Nanobody mutations against a bacterial DUF2541 family protein

The nanobody covers a surface of beta strands and adjoining loops on its target, a bacterial DUF2541 family protein. All structures and outcomes here are model predictions rather than experimental findings.

Target: MRAILAALVLLTLPTADWELLGTRRVSFTLDHDAIIVGAHEGGFTAIKIEVAGGNLEMYNIKVTFGNGQSFSPETRIEFRQGSWSRTIDLPGPVRIVRRVDFWYRSRLRPVRGAATVRLFGRK

Starting nanobody: QVQLVESGGGLVQAGGSLRLSCAASGYTSSIYKVGWFRQAPGKEREGVAAMFSEPGLTLYADSVKGRFTISRDKGKNTVYLQMDSLKPEDTATYYCAASLSKSSDEPWDQWGQGTQVTVSS

Modelled complex:
């Protein structure tokens, strides 16, 4: 039943979709990290970020486009485990995303291990 | 390529203050990030405060925010950690750290020897 429903959802979804662009495990301290986006088909109009496996606060995010220009949303984003950012619209109509840098602070340990940051793009 | 030496640790009563200094030498003009870390016996090393030259960002751990202040005197190649309203749980070895690389893949790769801070109740 779930496989049939998943197949039906895939067949009926609109063309605008959230595509996983990359994943990064991050340290549980204060640091800077990046997700390097491999070659993907076409560009994107928006991104959003999921954090799993730990609590994280992002103080700054920098998106670097294929043409070398960059964009930093004016946002400070706090993530609890399993939470998502708001949708972050990219300037312009369609953008090749080359990398996303983020500066972050993790909440400590009793949540041991590393948080995982996942970057998604929407065409 | 960069040497870091901490000083200013010691014994202090709860509620007191200390100022840690981290003297940097070598290729200091290329330092991208500087920070303070601490490790108490039997615990993992944790980040306390950091400064990043791009985009000029300062970050603090929740446990020290509002009590600790990181600063840098680039004329003296010195990084400071002003620690106010100290608590016994702040007792740890404090380490200065830096990196010369703007690359997101470069870890904190320059470390000092550490200085002990002990806060008595």
């Amino acid at each position: 039943m779930r496989a049939i429903l998943a197949a039906l959802v895939l067949l009926t979804l609109p063309t605008a979709d959230w595509e996983l662009l990359g994943t990064r495990r991050v340290s549980f301290t204060l640091d800077h990290d990046a997700i390097i986006v491999g070659a993907h088909e076409g560009g994107f109009t928006a991104i959003k970020i999921e954090v799993a496996g730990g609590n994280l606060e992002m103080y700054n995010i920098k998106v670097t486009f294929g043409n070398g220009q960059s964009f930093s949303p004016e946002t400070r984003i706090e993530f609890r485990q399993g939470s998502w950012s708001r949708t972050i619209d990219l300037p312009g109509p369609v953008r090749i995303v080359r990398r996303v840098d983020f500066w972050y602070r993790s909440r400590l340990r009793p949540v041991r291990g590393a948080a995982t940051v996942r970057l998604f793009g929407r065409k | 390529q960069v040497q870091l030496v901490e000083s200013g640790g010691g014994l202090v009563q709860a509620g007191g203050s200390l100022r840690l200094s981290c003297a940097a030498s070598g290729y200091t003009s290329s330092i991208y990030k500087v920070g303070w870390f601490r490790q108490a016996p039997g615990k993992e090393r944790e980040g306390v405060a950091a400064m990043f030259s791009e985009p000029g960002l300062t970050l603090y751990a929740d446990s020290v925010k509002g009590r600790f202040t990181i600063s840098r005197d680039k004329g003296k190649n010195t990084v400071y950690l002003q620690m106010d309203s100290l608590k016994p749980e702040d007792t740890a070895t404090y380490y200065c750290a830096a990196s010369l690389s703007k690359s997101s893949d470069e870890p904190w790769d320059q470390w000092g020897q550490g200085t002990q801070v002990t806060v008595s109740s």

Numbering runs sequentially along each chain and follows no antibody scheme. Mutations are always in the binder, and the starting nanobody is the first lead.

Q: In CDR2, Phe52 rests on target Asp31, His32 and Trp103, and Leu59 on target Leu30, Tyr59 and Tyr104. In CDR3, Ser104 touches target Asp33 and Ala34 and hydrogen-bonds to target Arg99. What do Phe52 to Ile, Leu59 to Met and Ser104 to His do?

A: The variant ranks lower and is dropped. It cannot be placed reliably on the target, so no contact identifies the cause.

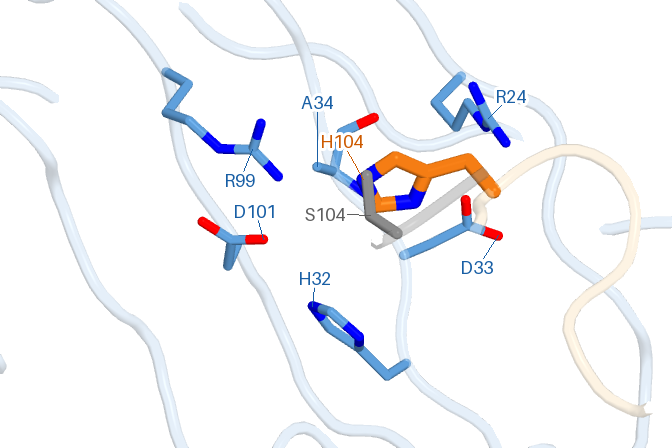
Ser104 to His, overlaid on the earlier pose near target Asp33 and Arg99, with the old side chain gray, the new orange and target residues blue. In every panel, a dashed line is a polar contact in that particular model; only those that persist from model to model count as bonds in the text.

Q: Pro55 in CDR2 touches target Trp103, and Leu59 meets target Leu30, Tyr59 and Tyr104. How do Pro55 to Asp and Leu59 to Thr fare?

A: They are expected to hurt, and the start remains the current lead. The pose is uncertain, but polar side chains may suit this hydrophobic patch poorly.

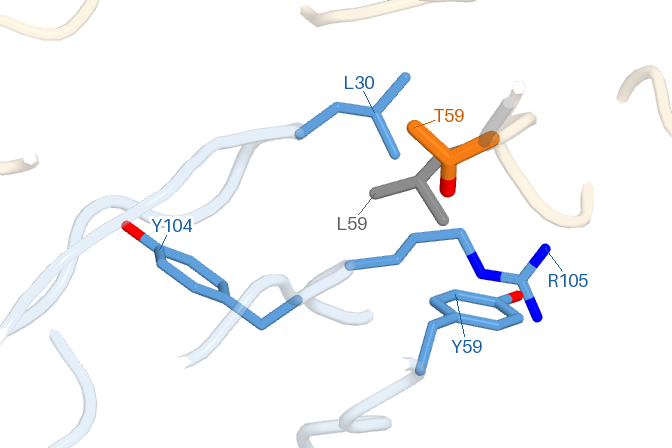
Leu59 to Thr, overlaid on the earlier pose near target Leu30, Tyr59 and Tyr104.

Q: With Pro55 on target Trp103 and Ser104 contacting target Asp33, Ala34 and Arg99, what follows from Pro55 to Ile and Ser104 to Leu?

A: This variant ranks higher and becomes the current lead. Ile55 reaches target Asn60 as well as Trp103. Leu104 keeps the packing and trades the bond to target Arg99 for a backbone hydrogen bond to target Arg24. These gains may outweigh losses elsewhere, including binder Asp105's salt bridge to target Arg24.

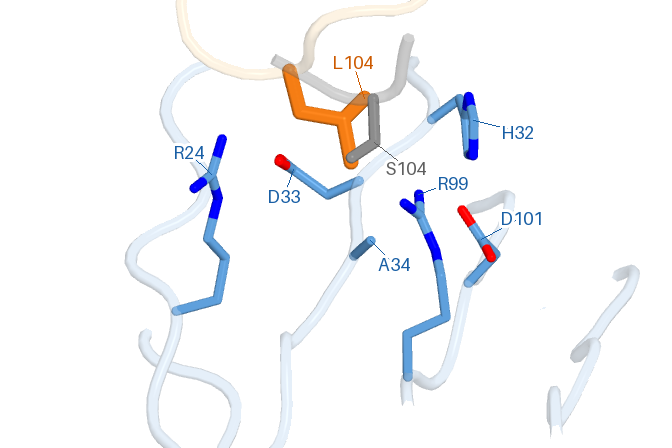
Ser104 to Leu beside target Arg24, Asp33 and Ala34.

Q: Tyr32 in CDR1 now hydrogen-bonds to target His32, while Phe52 covers target Leu30, Asp31, His32 and Trp103. What about Tyr32 to Ile and Phe52 to Asn?

A: The modelled interaction gets much weaker, with no dependable pose, so neither is kept. Losing the Phe52 ring from the middle of the site is a plausible cause.

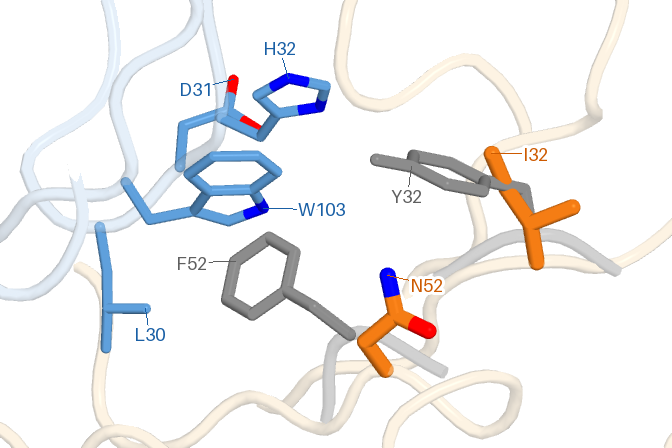
Phe52 to Asn and Tyr32 to Ile, overlaid on the earlier pose near target His32 and Trp103.

Q: Target Asp31 forms a salt bridge with binder Lys33, touches binder Phe52 and hydrogen-bonds to binder Trp108. What do Lys33 to Ser, Phe52 to Met and Trp108 to Ile do?

A: They are predicted to be strongly deleterious and are discarded. No clear pose emerges, perhaps because target Asp31 loses two polar partners and an aromatic neighbor at once.

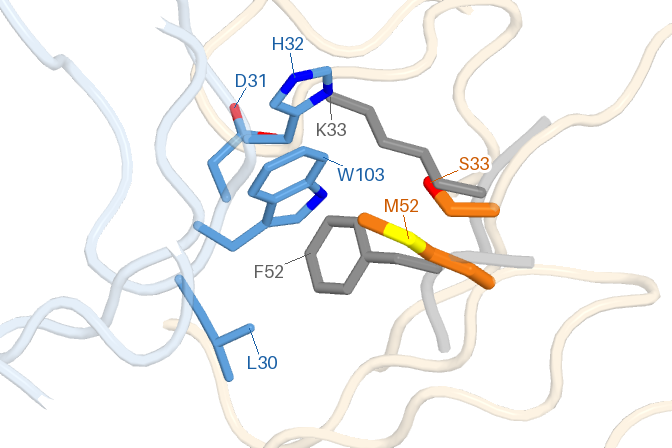
Phe52 to Met and Lys33 to Ser, overlaid on the earlier pose near target Asp31 and Trp103.

Q: Leu59 lies against target Leu30, Tyr59 and Tyr104, while Lys102 in CDR3 has no lasting contact. How do Leu59 to Ile and Lys102 to Arg fare?

A: The pair is expected to help and is carried forward. Ile59 adds target Trp103 and Arg105 to its contacts, Arg102 stays free, and binder Glu54 loses its salt bridge to target Lys62. Isoleucine's branching may fit better, though its effect is not isolated.

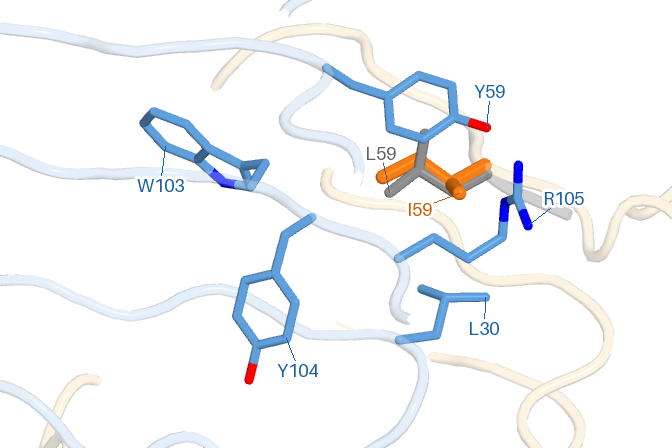
Leu59 to Ile among target Leu30, Tyr59, Trp103, Tyr104 and Arg105.

Q: Binder Phe52, Ile55 and Ile59 all touch target Trp103. What happens with Phe52 to Pro, Ile55 to Pro and Ile59 to Thr?

A: The variant ranks far lower, and the current lead stands. Its placement is unreliable; the changes probably strip hydrophobic contact, and the prolines may distort CDR2.

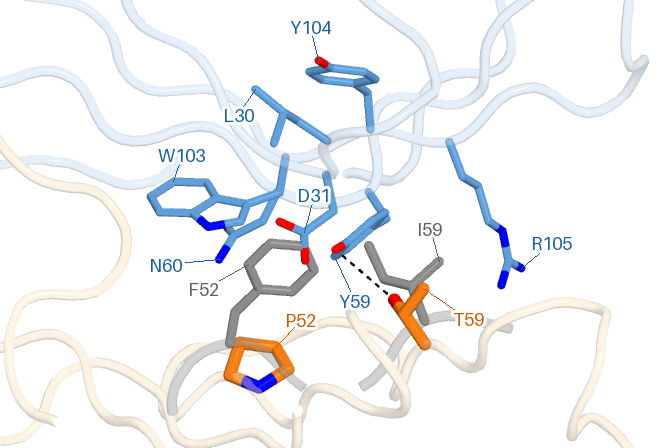
Ile59 to Thr and Phe52 to Pro near target Leu30, Tyr59 and Trp103.

Q: Tyr32 bonds to target His32, Leu104 contacts target Arg24, Asp33 and Ala34, and Asp105 again pairs with target Arg24. What of Tyr32 to Trp, Leu104 to Thr and Asp105 to Glu?

A: Together they are expected to hurt and are set aside. Thr104 preserves leucine's contacts, but Trp32 meets target His32 without a hydrogen bond, and Glu105 only grazes target Arg24. Those polar losses may contribute.

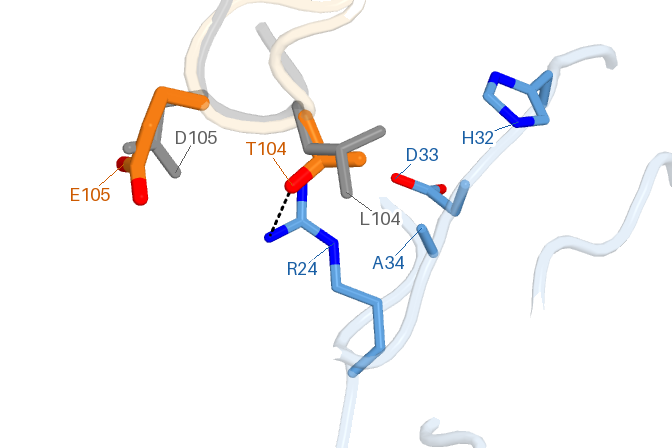
Leu104 to Thr and Asp105 to Glu beside target Arg24 and Asp33.

Q: Leu104 contacts target Arg24, Asp33 and Ala34, and Pro107 in CDR3 leans on target Phe28. How does Leu104 to Thr fare alongside Pro107 to Arg?

A: The modelled interaction gets stronger, and both join the current lead. Binder Arg107 forms salt bridges with target Asp31 and Asp33 and bonds to the backbone of target Arg25. Thr104 adds a hydrogen bond to target Arg24. Pairing with the acids likely outweighs placing another positive charge near that arginine.

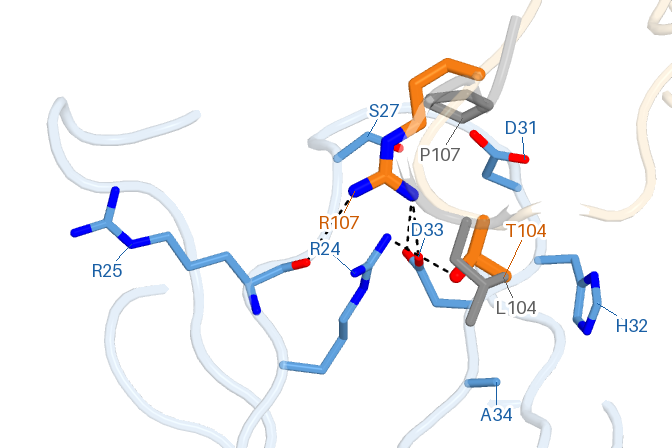
Pro107 to Arg and Leu104 to Thr near target Arg24, Asp31 and Asp33.

Q: Ser29 in CDR1 and Glu106 in CDR3 lack stable contacts, while Tyr32 bonds to target His32. What do Ser29 to Phe, Tyr32 to Phe and Glu106 to Arg do?

A: They are predicted to be beneficial and are retained. Binder Glu54 gains contact with target Trp103, but none of the new side chains engages the target consistently, so the contacts leave the gain largely unexplained.

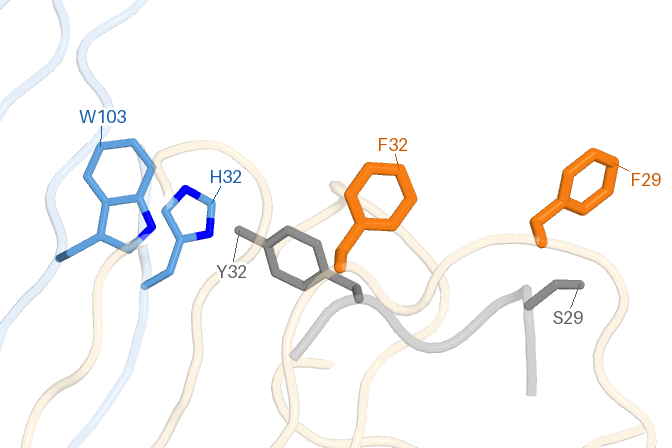
Tyr32 to Phe and Ser29 to Phe, with target His32 and Trp103.

Q: Ile59 sits among target Leu30, Tyr59, Trp103, Tyr104 and Arg105, and Trp108 contacts target Phe28 and Asp31. What about Ile59 to Asp and Trp108 to Leu?

A: This variant ranks far lower and is dropped, with its pose unresolved. Burying a charge at position 59 is probably costly, and leucine cannot supply tryptophan's hydrogen bond.

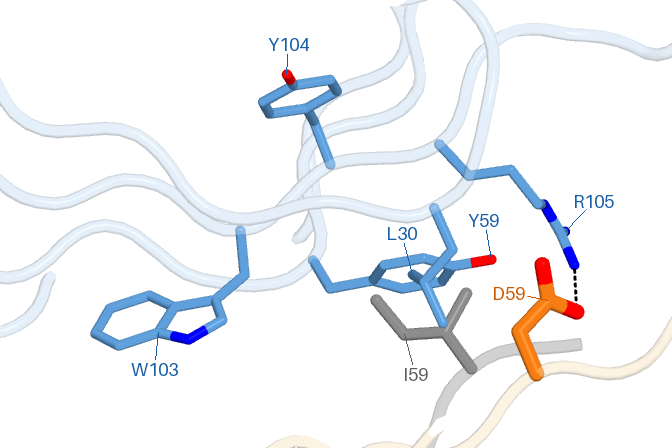
Ile59 to Asp near target Leu30, Tyr59 and Trp103.

Q: Ile55 touches target Asn60 and Trp103, and binder Arg107 engages target Arg25, Phe28 and Asp33. What follows from Ile55 to Val and Arg107 to Tyr?

A: The modelled interaction gets weaker, leaving the current lead unchanged. Val55 no longer reaches target Asn60, and Tyr107 merely brushes target Arg24. Shorter reach and the lost salt bridge could both matter.

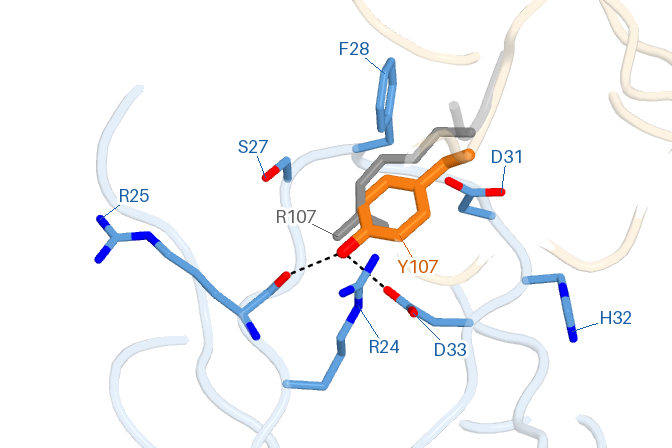
Arg107 to Tyr near target Arg24, Asp31 and Asp33.

Q: In CDR2, Ala50 touches target Leu30, and Leu57 lies on target Tyr59 and Trp103. Binder Asp105 now only skims target Arg24. How do Ala50 to Glu, Leu57 to Gly and Asp105 to Ser fare?

A: They are expected to hurt greatly and are not kept. No pose is trustworthy, but glutamate may crowd target Leu30 while glycine leaves the aromatic rings uncovered.

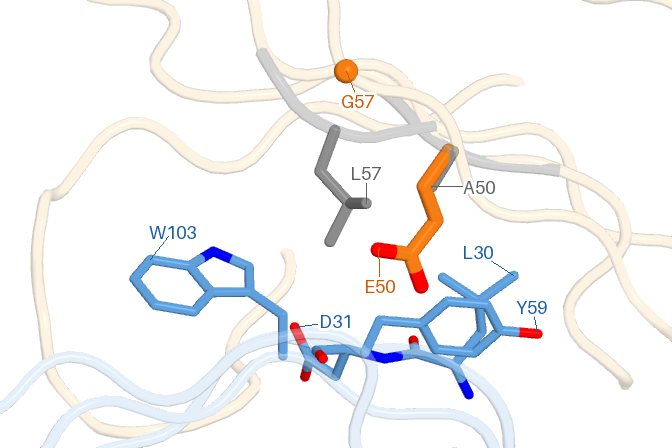
Leu57 to Gly and Ala50 to Glu, overlaid on the earlier pose near target Leu30, Tyr59 and Trp103.

Q: Phe52 covers target Leu30, Asp31, His32 and Trp103, and Ile55 meets target Asn60 and Trp103. What do Phe52 to Tyr and Ile55 to Pro do?

A: The pair is predicted to be strongly deleterious and is discarded. The binding geometry is uncertain. There may be no room for the hydroxyl, and proline probably gives up isoleucine's reach.

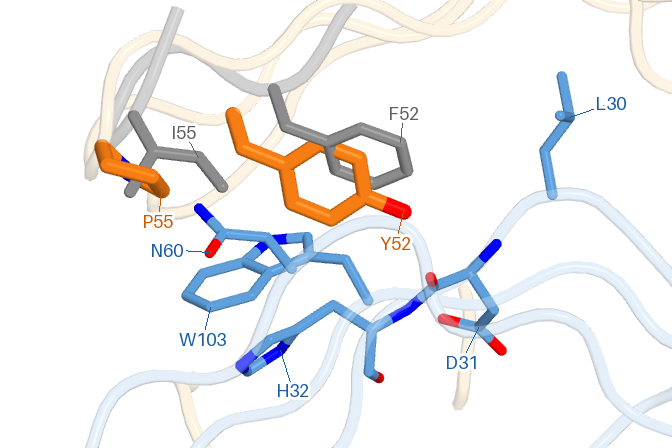
Phe52 to Tyr and Ile55 to Pro near target Asp31, Asn60 and Trp103.

Q: Ser103 in CDR3 has no persistent contact, while Trp108 touches target Phe28 and hydrogen-bonds to target Asp31. What about Ser103 to Asp and Trp108 to Tyr?

A: The variant ranks higher and becomes the current lead. Asp103 stays free, while Tyr108 rests on target Asp31 and bonds to the backbone of target Leu30. A smaller hydrogen-bonding ring may fit better, although either mutation could be responsible.

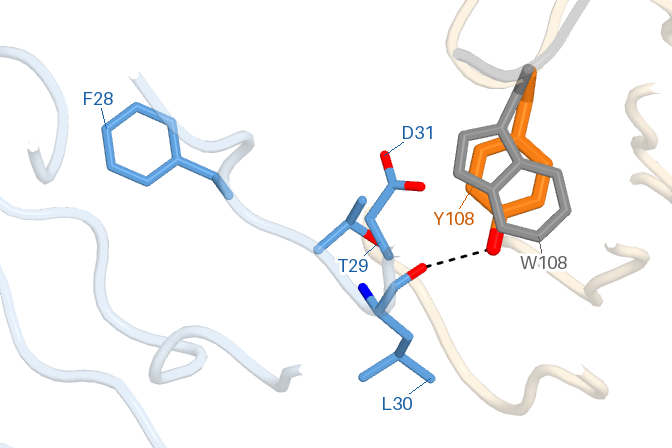
Trp108 to Tyr beside target Phe28, Leu30 and Asp31.

Q: Ala50 touches target Leu30, Thr104 contacts target Arg24, His32 and Asp33, and binder Arg107 bridges target Asp31 and Asp33. What happens with Ala50 to Ile, Thr104 to Asn and Arg107 to Glu?

A: The modelled interaction gets much weaker, and none is retained. Placement is doubtful, but the target's aspartates probably repel glutamate, and isoleucine may be too bulky at position 50.

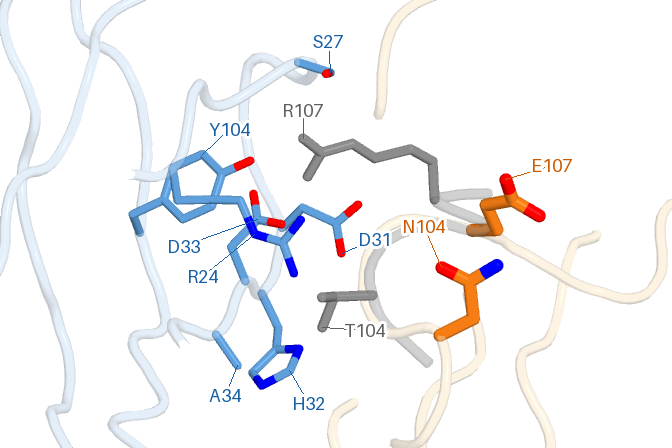
Arg107 to Glu and Thr104 to Asn near target Arg24, Asp31 and Asp33.

The best design overall is the variant that adds Asp103 and Tyr108. It also carries Phe29, Phe32, Ile55, Ile59, Arg102, Thr104, Arg106 and Arg107, ranks far higher than the start, and has a confidently predicted interface.

Final nanobody: QVQLVESGGGLVQAGGSLRLSCAASGYTFSIFKVGWFRQAPGKEREGVAAMFSEIGLTIYADSVKGRFTISRDKGKNTVYLQMDSLKPEDTATYYCAASLSRDTDRRYDQWGQGTQVTVSS

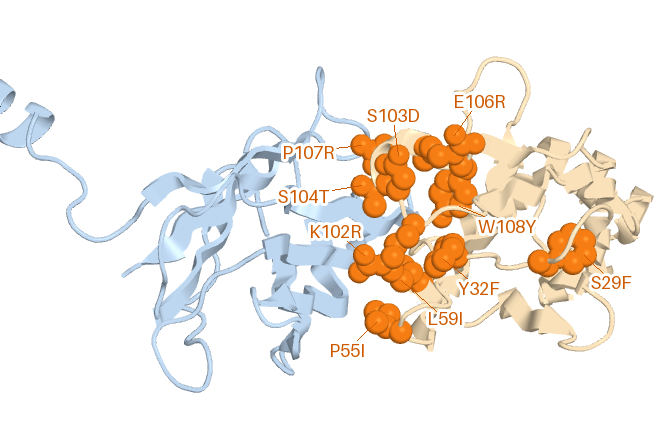
The final complex, with the target pale blue, the binder pale orange and side chains that differ from the start as orange spheres.

The predictions favor a hydrophobic CDR2 over target Leu30, Tyr59 and Trp103, built from a small Ala50, aromatic Phe52 and aliphatic Ile55, Leu57 and Ile59. Every variant replacing Phe52 ranks lower, although none changes it alone.

They also favor positive charge facing the target's acids, with binder Lys33 at target Asp31 and binder Arg107 at target Asp31 and Asp33. A hydrogen-bonding aromatic suits binder position 108, and the backbone of binder Thr104 holds target Arg24. Judging from combined mutations, the changes to avoid are polar or shortened side chains in the hydrophobic cluster, new prolines in CDR2, bulk at 50, an acid at 107 and an aliphatic residue at 108.